The target is uS9, a protein of the small ribosomal subunit. The site is a patch of helices and an adjoining loop, where acidic side chains lie among nonpolar ones.

Target sequence: MSQNAAVYWGTGRRKCAIARVRLVPGSGELVINGRPGDEYLHFRQPLMSLAKAPLETLGLENQYNIIVNASGGGVAGQAGAIRLGIARALCELSPDNRRPLKVEGYLSRDPRAKERRKYGLKKARKAPQFSKR

Starting nanobody: EVQLVESGGGLVQAGESLRLSCAASGSTDGILTMGWYRQPPGKQREGVAAINRFDLTYYAESVKGRFAISKANAKNTVYLQMNSLRPEDTAVYYCKVFERGTTYWGQGTQVTVSS

Co-folded model of the target and the binder:
Amino acid sequence: MSQNAAVYWGTGRRKCAIARVRLVPGSGELVINGRPGDEYLHFRQPLMSLAKAPLETLGLENQYNIIVNASGGGVAGQAGAIRLGIARALCELSPDNRRPLKVEGYLSRDPRAKERRKYGLKKARKAPQFSKR
Amino acid sequence: EVQLVESGGGLVQAGESLRLSCAASGSTDGILTMGWYRQPPGKQREGVAAINRFDLTYYAESVKGRFAISKANAKNTVYLQMNSLRPEDTAVYYCKVFERGTTYWGQGTQVTVSS
């Protein structure tokens, strides 16, 4: 049985929050600390959407149940930790998932890493010409 | 504001094939994933296949090896090739599009597989 069961693990962190995530085959249910995920997140739909975004971006939201052990921080921080945990579990499912998840920023623990790249440009680091934005 | 037009459903015999298509129009630049869901009679809607903007594909276990999803990027169209159809594949098939933050559904097309 265990050799046929597809279980994918990922741990996410956000400030003081830690989320250990398991993805198992299923219908898309979210369970956090043994409770329905929507109940756990106080029926705040933006947090539910934030947490599940990696699955929806890949098109897998109805093929895996999400089982989470979360601790620390508040529910908003935990929702962010869950998102990172799901993204990491999806990379374990297939390395090919990494690029779409990275492009959307789901694998980033430190948004300042993106800002550091911006700051590290020695050419035109100030005045926003029309380069990108 | 994405509009979806589905086609290709119908009645077929077990073992035969069908090809579904779904064309997306409107503001399509933000589409991340296109896919197919189905709702069998008296059952919940279930995922069938998906393809994302990086051309990664995913399939429900019950259709793996028999169904193939593909897309034509120039037409914003997704296709579902359904081979070796079985009576349990009978369902209303829905096209789904995910644009960051928003999900769009087609109206559904009936697929009926007789034994």
């Amino acid at each position: 049985m265990s050799q046929n069961a597809a279980v994918y693990w990922g741990t996410g962190r956000r400030k003081c929050a830690i989320a250990r995530v398991r993805l198992v085959p299923g219908s898309g249910e979210l369970v956090i600390n043994g409770r329905p995920g929507d109940e756990y997140l106080h029926f705040r739909q933006p947090l539910m959407s934030l947490a599940k975004a990696p699955l929806e971006t890949l098109g897998l939201e109805n093929q895996y149940n999400i089982i989470v052990n979360a601790s620390g921080g508040g529910v908003a921080g935990q929702a962010g930790a869950i998102r990172l945990g799901i993204a990491r579990a999806l990379c374990e499912l297939s390395p090919d998932n990494r690029r779409p998840l990275k492009v959307e920023g789901y694998l980033s623990r430190d948004p300042r890493a993106k800002e550091r790249r911006k700051y590290g440009l020695k050419k035109a680091r100030k005045a926003p010409q029309f380069s990108k934005r | 504001e994405v509009q979806l037009v589905e086609s290709g459903g119908g009645l077929v015999q077990a073992g035969e094939s069908l090809r579904l298509s779904c064309a997306a129009s409107g503001s399509t630049d933000g589409i991340l994933t296109m896919g197919w869901y189905r709702q069998p009679p008296g059952k919940q809607r279930e995922g069938v296949a998906a393809i994302n903007r990086f051309d990664l594909t995913y399939y429900a276990e019950s259709v793996k090896g028999r169904f193939a999803i593909s897309k034509a990027n120039a037409k914003n169209t997704v296709y579902l090739q359904m081979n070796s159809l079985r009576p349990e594949d009978t369902a209303v098939y829905y096209c789904k599009v995910f644009e960051r933050g928003t999900t769009y559904w087609g109206q559904g097309t009936q697929v009926t597989v007789s034994s």

Numbering runs sequentially along each chain and follows no antibody scheme. All structures and outcomes are computed rather than measured, with each effect judged by comparing predicted interfaces. Each round mutates the best design so far, called the parent.

Round 1 makes Leu32Trp/Ala50Leu/Phe54Gln/Tyr58His. In CDR1, Leu32 rests on target Glu104. In CDR2, Ala50 meets target Gly59, Phe54 covers target Arg99, Pro100 and Vall03's shared surface, and Tyr58 lies against target Leu58 and Leu60 while hydrogen bonding to Asn97. The predicted loss is large. The variant cannot be placed reliably, perhaps because the bulkier residues at binder positions 32 and 50 crowd the interface.

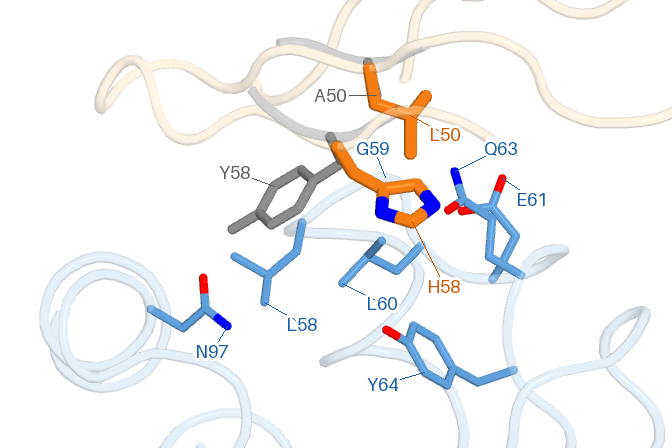
Tyr58His and Ala50Leu are overlaid on the parent's pose near target Gly59 and Asn97, with old side chains gray, new ones orange and target residues blue. Dashes in these pictures mark polar contacts in a single prediction; a bond that most other predictions lack is treated as absent in the text.

Round 2, Phe54Pro/Tyr58Ile/Phe98Ile, replaces the same two CDR2 aromatics and CDR3's Phe98, which lies on target Glu56 and Thr57. The modelled interface deteriorates sharply, leaving no dependable pose. Removing three rings at once probably sacrifices too much packing surface.

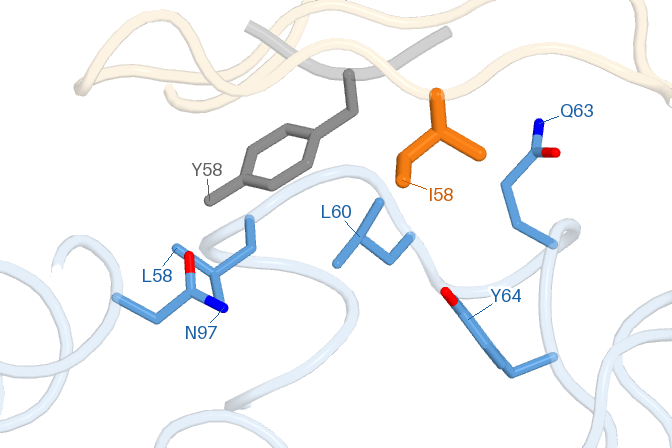
Tyr58Ile is shown beside target Leu58, Leu60 and Asn97.

Round 3 tries Thr33Arg/Phe54Gln/Tyr58Val/Arg100Asn. Beyond the CDR2 rings, this alters Thr33, which hydrogen bonds to the backbone of target Thr57, and Arg100, which forms a salt bridge with target Glu104. A large predicted loss follows. The new contacts are uncertain, but arginine may be too long for a position so near the target backbone.

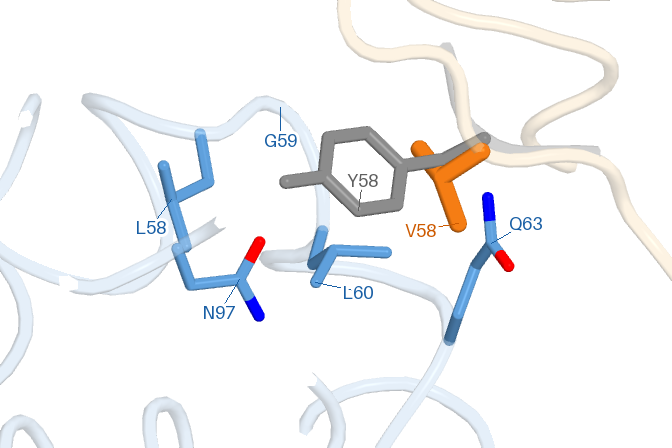
Tyr58Val is overlaid near target Leu58, Leu60 and Asn97.

In round 4, Thr33Ile/Tyr58Thr/Arg100Lys changes the polar partners of target Thr57, Asn97 and Glu104, respectively. The modelled interface deteriorates badly, and its geometry is unresolved. Lysine keeps the charge, but isoleucine has no hydroxyl to offer the target backbone, which may contribute.

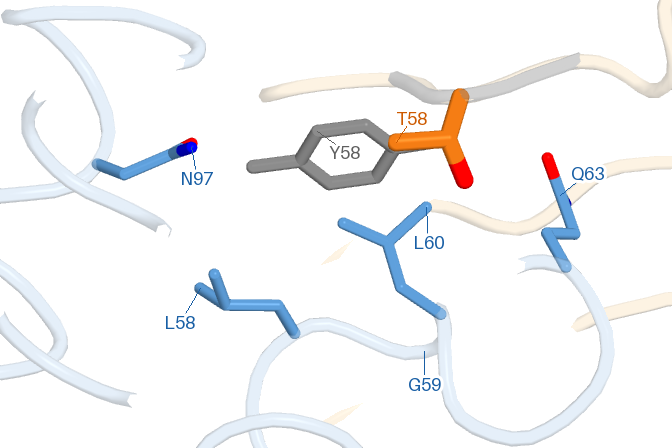
Tyr58Thr is overlaid beside target Leu60, Gln63 and Asn97.

Round 5 introduces Thr33Gly/Ala50Leu/Phe54Trp/Tyr58Leu, at positions facing the target's Thr57 to Leu60 stretch and its Pro100 patch. The result is a heavy predicted loss, with no trustworthy placement. Glycine removes a hydrogen-bonding side chain, and the enlargements at binder positions 50 and 54 may fit poorly.

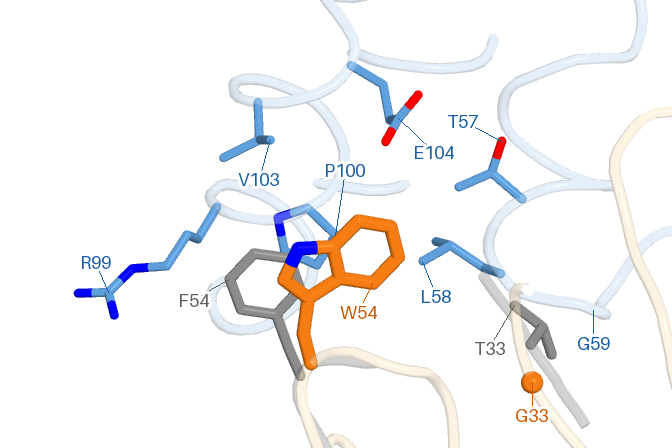
Phe54Trp and Thr33Gly appear with target Thr57, Pro100 and Val103.

Round 6 tests Arg53His/Leu56Phe/Phe98Ile. Binder Arg53 has no stable partner, Leu56 nestles against target Asp96 and Pro100, and Phe98 covers target Glu56 and Thr57. Here the modelled interface deteriorates greatly. No clear pose emerges, though branched isoleucine is plausibly a poor substitute for a flat ring against the helix.

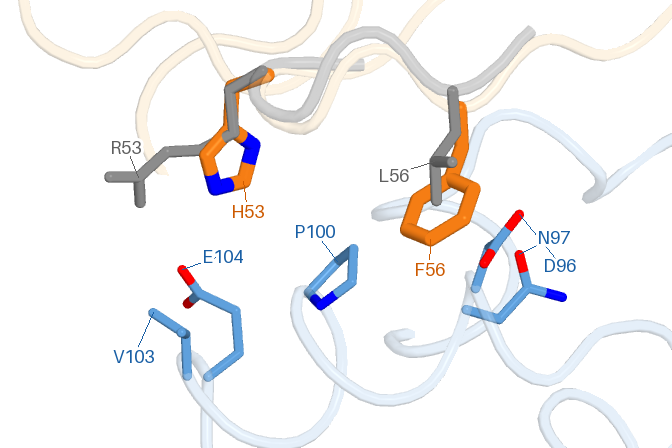
Leu56Phe and Arg53His are overlaid near target Asp96, Pro100 and Glu104.

Round 7 brings Asn52Trp/Lys96Gln/Phe98His. Along with the Phe98 ring, it replaces Asn52, which grazes target Thr57, Leu58 and Pro100, and Lys96, which pairs with target Glu61. The predicted loss is severe and the placement doubtful. Neutralizing the lysine removes a salt bridge, while tryptophan may lack room.

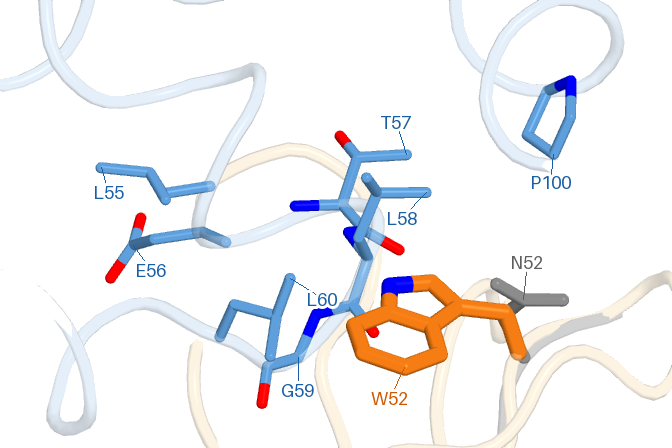
Asn52Trp is overlaid among target Thr57, Leu58 and Pro100.

In round 8, Leu32Ser/Lys96Arg/Arg100Leu alters both binder contacts with target Glu104 and the salt bridge to target Glu61. The modelled interface deteriorates steeply, without a credible pose. Reduced positive charge opposite an acidic surface is one possible cause.

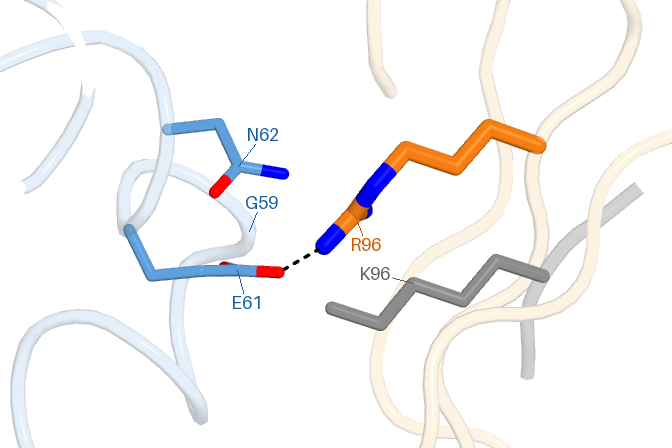
Lys96Arg is shown with target Glu61 and Asn62.

Round 9 makes Leu32Trp/Ala50Tyr/Tyr59His/Lys96Asn. The old residues touch target Glu104, Gly59, Gln63 (only faintly) and Glu61, respectively. This gives a predicted loss, though a milder one than before. The pose is again unreliable, so contacts cannot explain the difference.

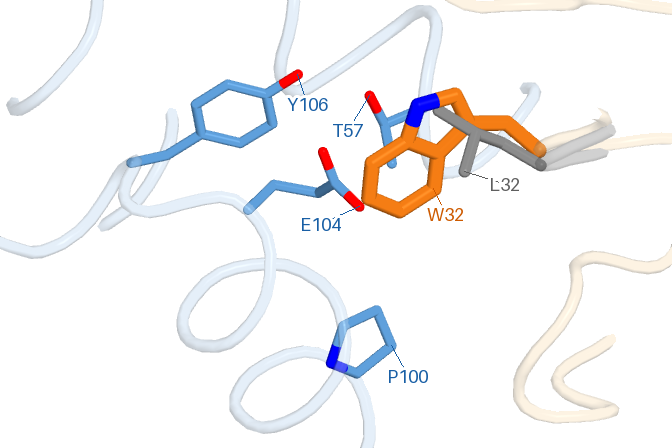
Leu32Trp is overlaid near target Thr57, Glu104 and Tyr106.

Round 10, Phe54Pro/Leu56Val/Arg100Val/Thr103Ile, changes the pair on target Pro100, the salt bridge to target Glu104, and a threonine that brushes target Glu56. A large predicted loss results, with no settled placement. Proline may distort CDR2, and the shorter side chains probably cover less of the helix.

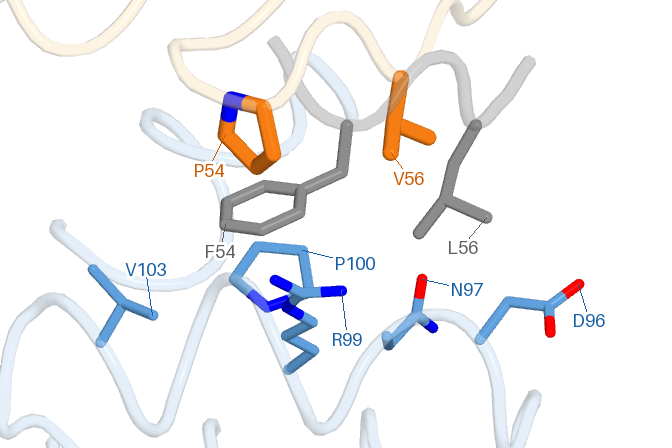
Phe54Pro and Leu56Val appear beside target Asp96, Pro100 and Val103.

Round 11 applies Phe54Tyr/Leu56Glu/Lys96Arg to that same CDR2 pair and to the lysine facing target Glu61. The modelled interface deteriorates markedly. Although the new contacts cannot be trusted, glutamate would sit near target Asp96, where like charges may repel.

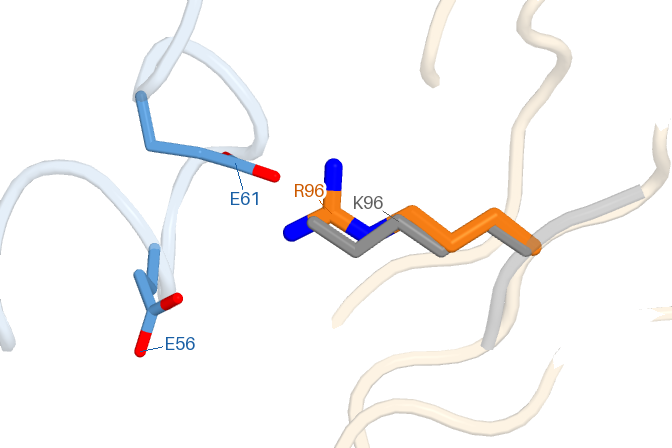
Lys96Arg is overlaid near target Glu56 and Glu61.

Round 12 tries Leu32Phe/Leu56Ile/Tyr58Asp/Arg100Ile, replacing both partners of target Glu104, the leucine on target Asp96 and Pro100, and the tyrosine on target Leu58 and Leu60. The predicted loss is large and the pose indeterminate. Adding an acid while removing a base probably suits this acidic site poorly.

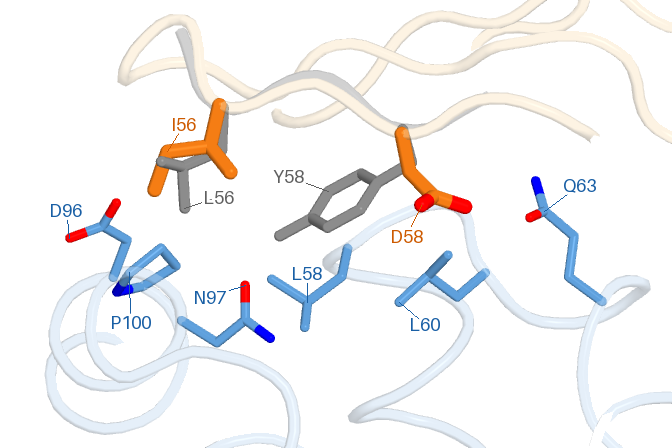
Tyr58Asp and Leu56Ile are overlaid near target Leu58, Leu60 and Asp96.

Round 13 introduces Phe54Tyr/Leu56Met/Gly101Leu, with the starting design still the parent. Binder Phe54 and Leu56 share target Pro100, while Gly101 in CDR3 has no lasting contact. The modelled interface improves greatly, and this variant becomes the parent.

Tyr54 keeps a ring on target Pro100 and adds a hydrogen bond to Glu104, while Met56 rests on target Asp96. Leu101 reaches target Ser49 and Leu50, its backbone hydrogen bonding to the serine. Elsewhere, binder Thr33 and Asn52 gain hydrogen bonds to the backbone of target Glu56 and Leu58, respectively. Meanwhile, Tyr58 loses its bond to target Asn97, and Arg100 its salt bridge to target Glu104. The wider footprint and backbone bonds plausibly outweigh those losses. No mutation can take sole credit, and Phe54Tyr also features in the predicted loss of round 11.

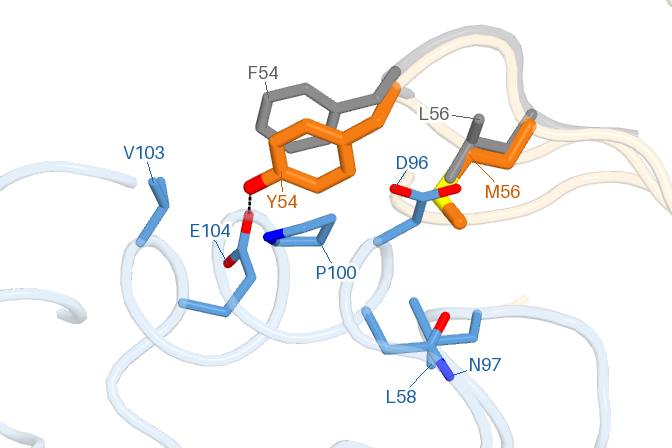
Phe54Tyr and Leu56Met appear near target Asp96, Pro100 and Glu104, with the old binder overlaid on the new pose.

Round 14 tests Leu32Asn/Arg100His/Leu101Asn. In this parent, Leu32 leans on target Thr57, Arg100 has no regular partner, and Leu101 holds target Ser49 and Leu50. The outcome is a large predicted loss, so the parent stays. Asn32 keeps target Thr57 and adds a hydrogen bond to Glu104, binder His100 remains unengaged, and Asn101 only skims target Ser49 and Ala53. Loosening the CDR3 contact likely costs more than the new bond returns.

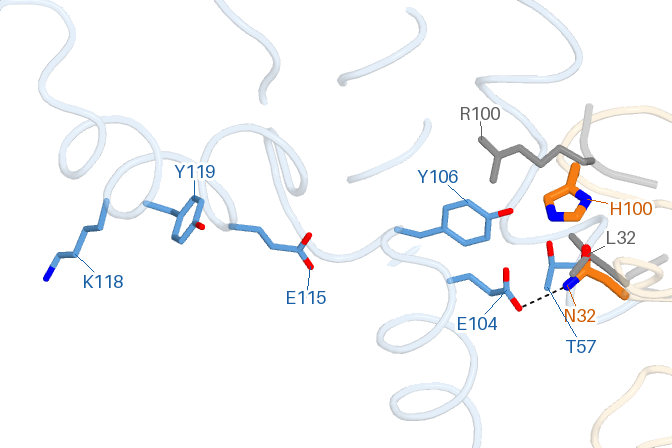
Leu32Asn and Arg100His are shown with target Thr57, Glu104 and Tyr106.

Round 15 makes Leu32Ala/Thr33Ser/Tyr58Asn/Glu99Arg. Leu32 touches target Thr57, Thr33 bonds to the backbone of target Glu56 and Thr57, Tyr58 covers target Leu58 and Leu60, and binder Glu99 makes no consistent contact. There is a predicted gain, and all four mutations carry forward.

Ala32 still meets target Thr57, and Ser33 keeps the bond to target Glu56. Asn58 fits against target Leu60 and Gln63, hydrogen bonding to Gln63 and the Gly59 backbone, which suggests that a short amide suits this loop. Binder Arg99 finds no steady partner, but Arg53 gains a salt bridge to target Glu104. The added positive charge may also help, though these effects cannot be separated.

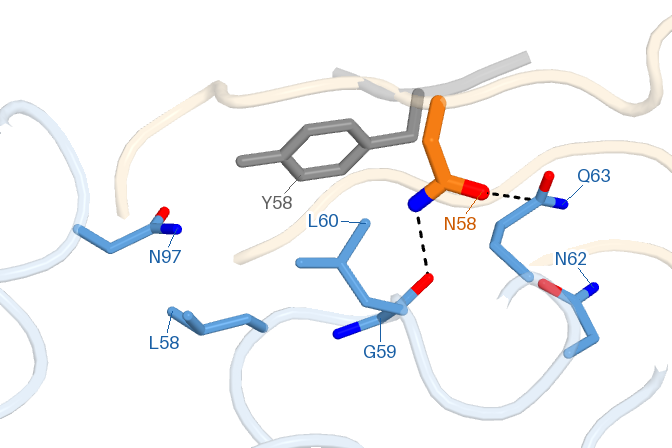
Tyr58Asn is shown beside target Gly59, Leu60 and Gln63.

The best design combines rounds 13 and 15 as Leu32Ala/Thr33Ser/Phe54Tyr/Leu56Met/Tyr58Asn/Glu99Arg/Gly101Leu. Its interface is confidently modelled, with a large predicted gain over the start.

Final sequence: EVQLVESGGGLVQAGESLRLSCAASGSTDGIASMGWYRQPPGKQREGVAAINRYDMTNYAESVKGRFAISKANAKNTVYLQMNSLRPEDTAVYYCKVFRRLTTYWGQGTQVTVSS

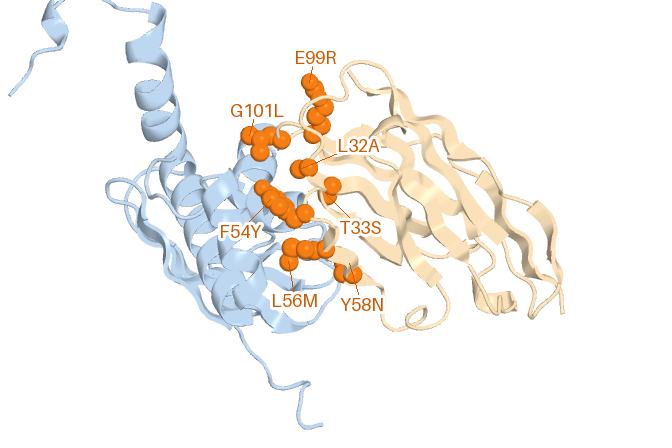
The whole final complex shows the target in pale blue and the binder in pale orange, with side chains that differ from the start as orange spheres.

The predictions favor a binder that answers this site's acids: Lys96 pairs with target Glu56 and Glu61, Arg53 with target Glu104, and framework Tyr37 hydrogen bonds to target Glu61. They also favor short polar residues at binder positions 33, 52 and 58 that reach the target backbone. Packing comes from a ring at binder position 54 on target Pro100, an uncharged chain at 56 beside target Asp96, and phenylalanine at 98 along target Ala53, Glu56 and Thr57. Binder Leu101 extends the interface through its backbone bond to target Ser49.

What to avoid is less certain, since every mutation comes in a group. Predicted losses accompany bulk at binder position 50, an acid at 56 or 58, removal of the ring at 54 or the hydroxyl at 33, and replacement of Lys96, Phe98 or Leu101.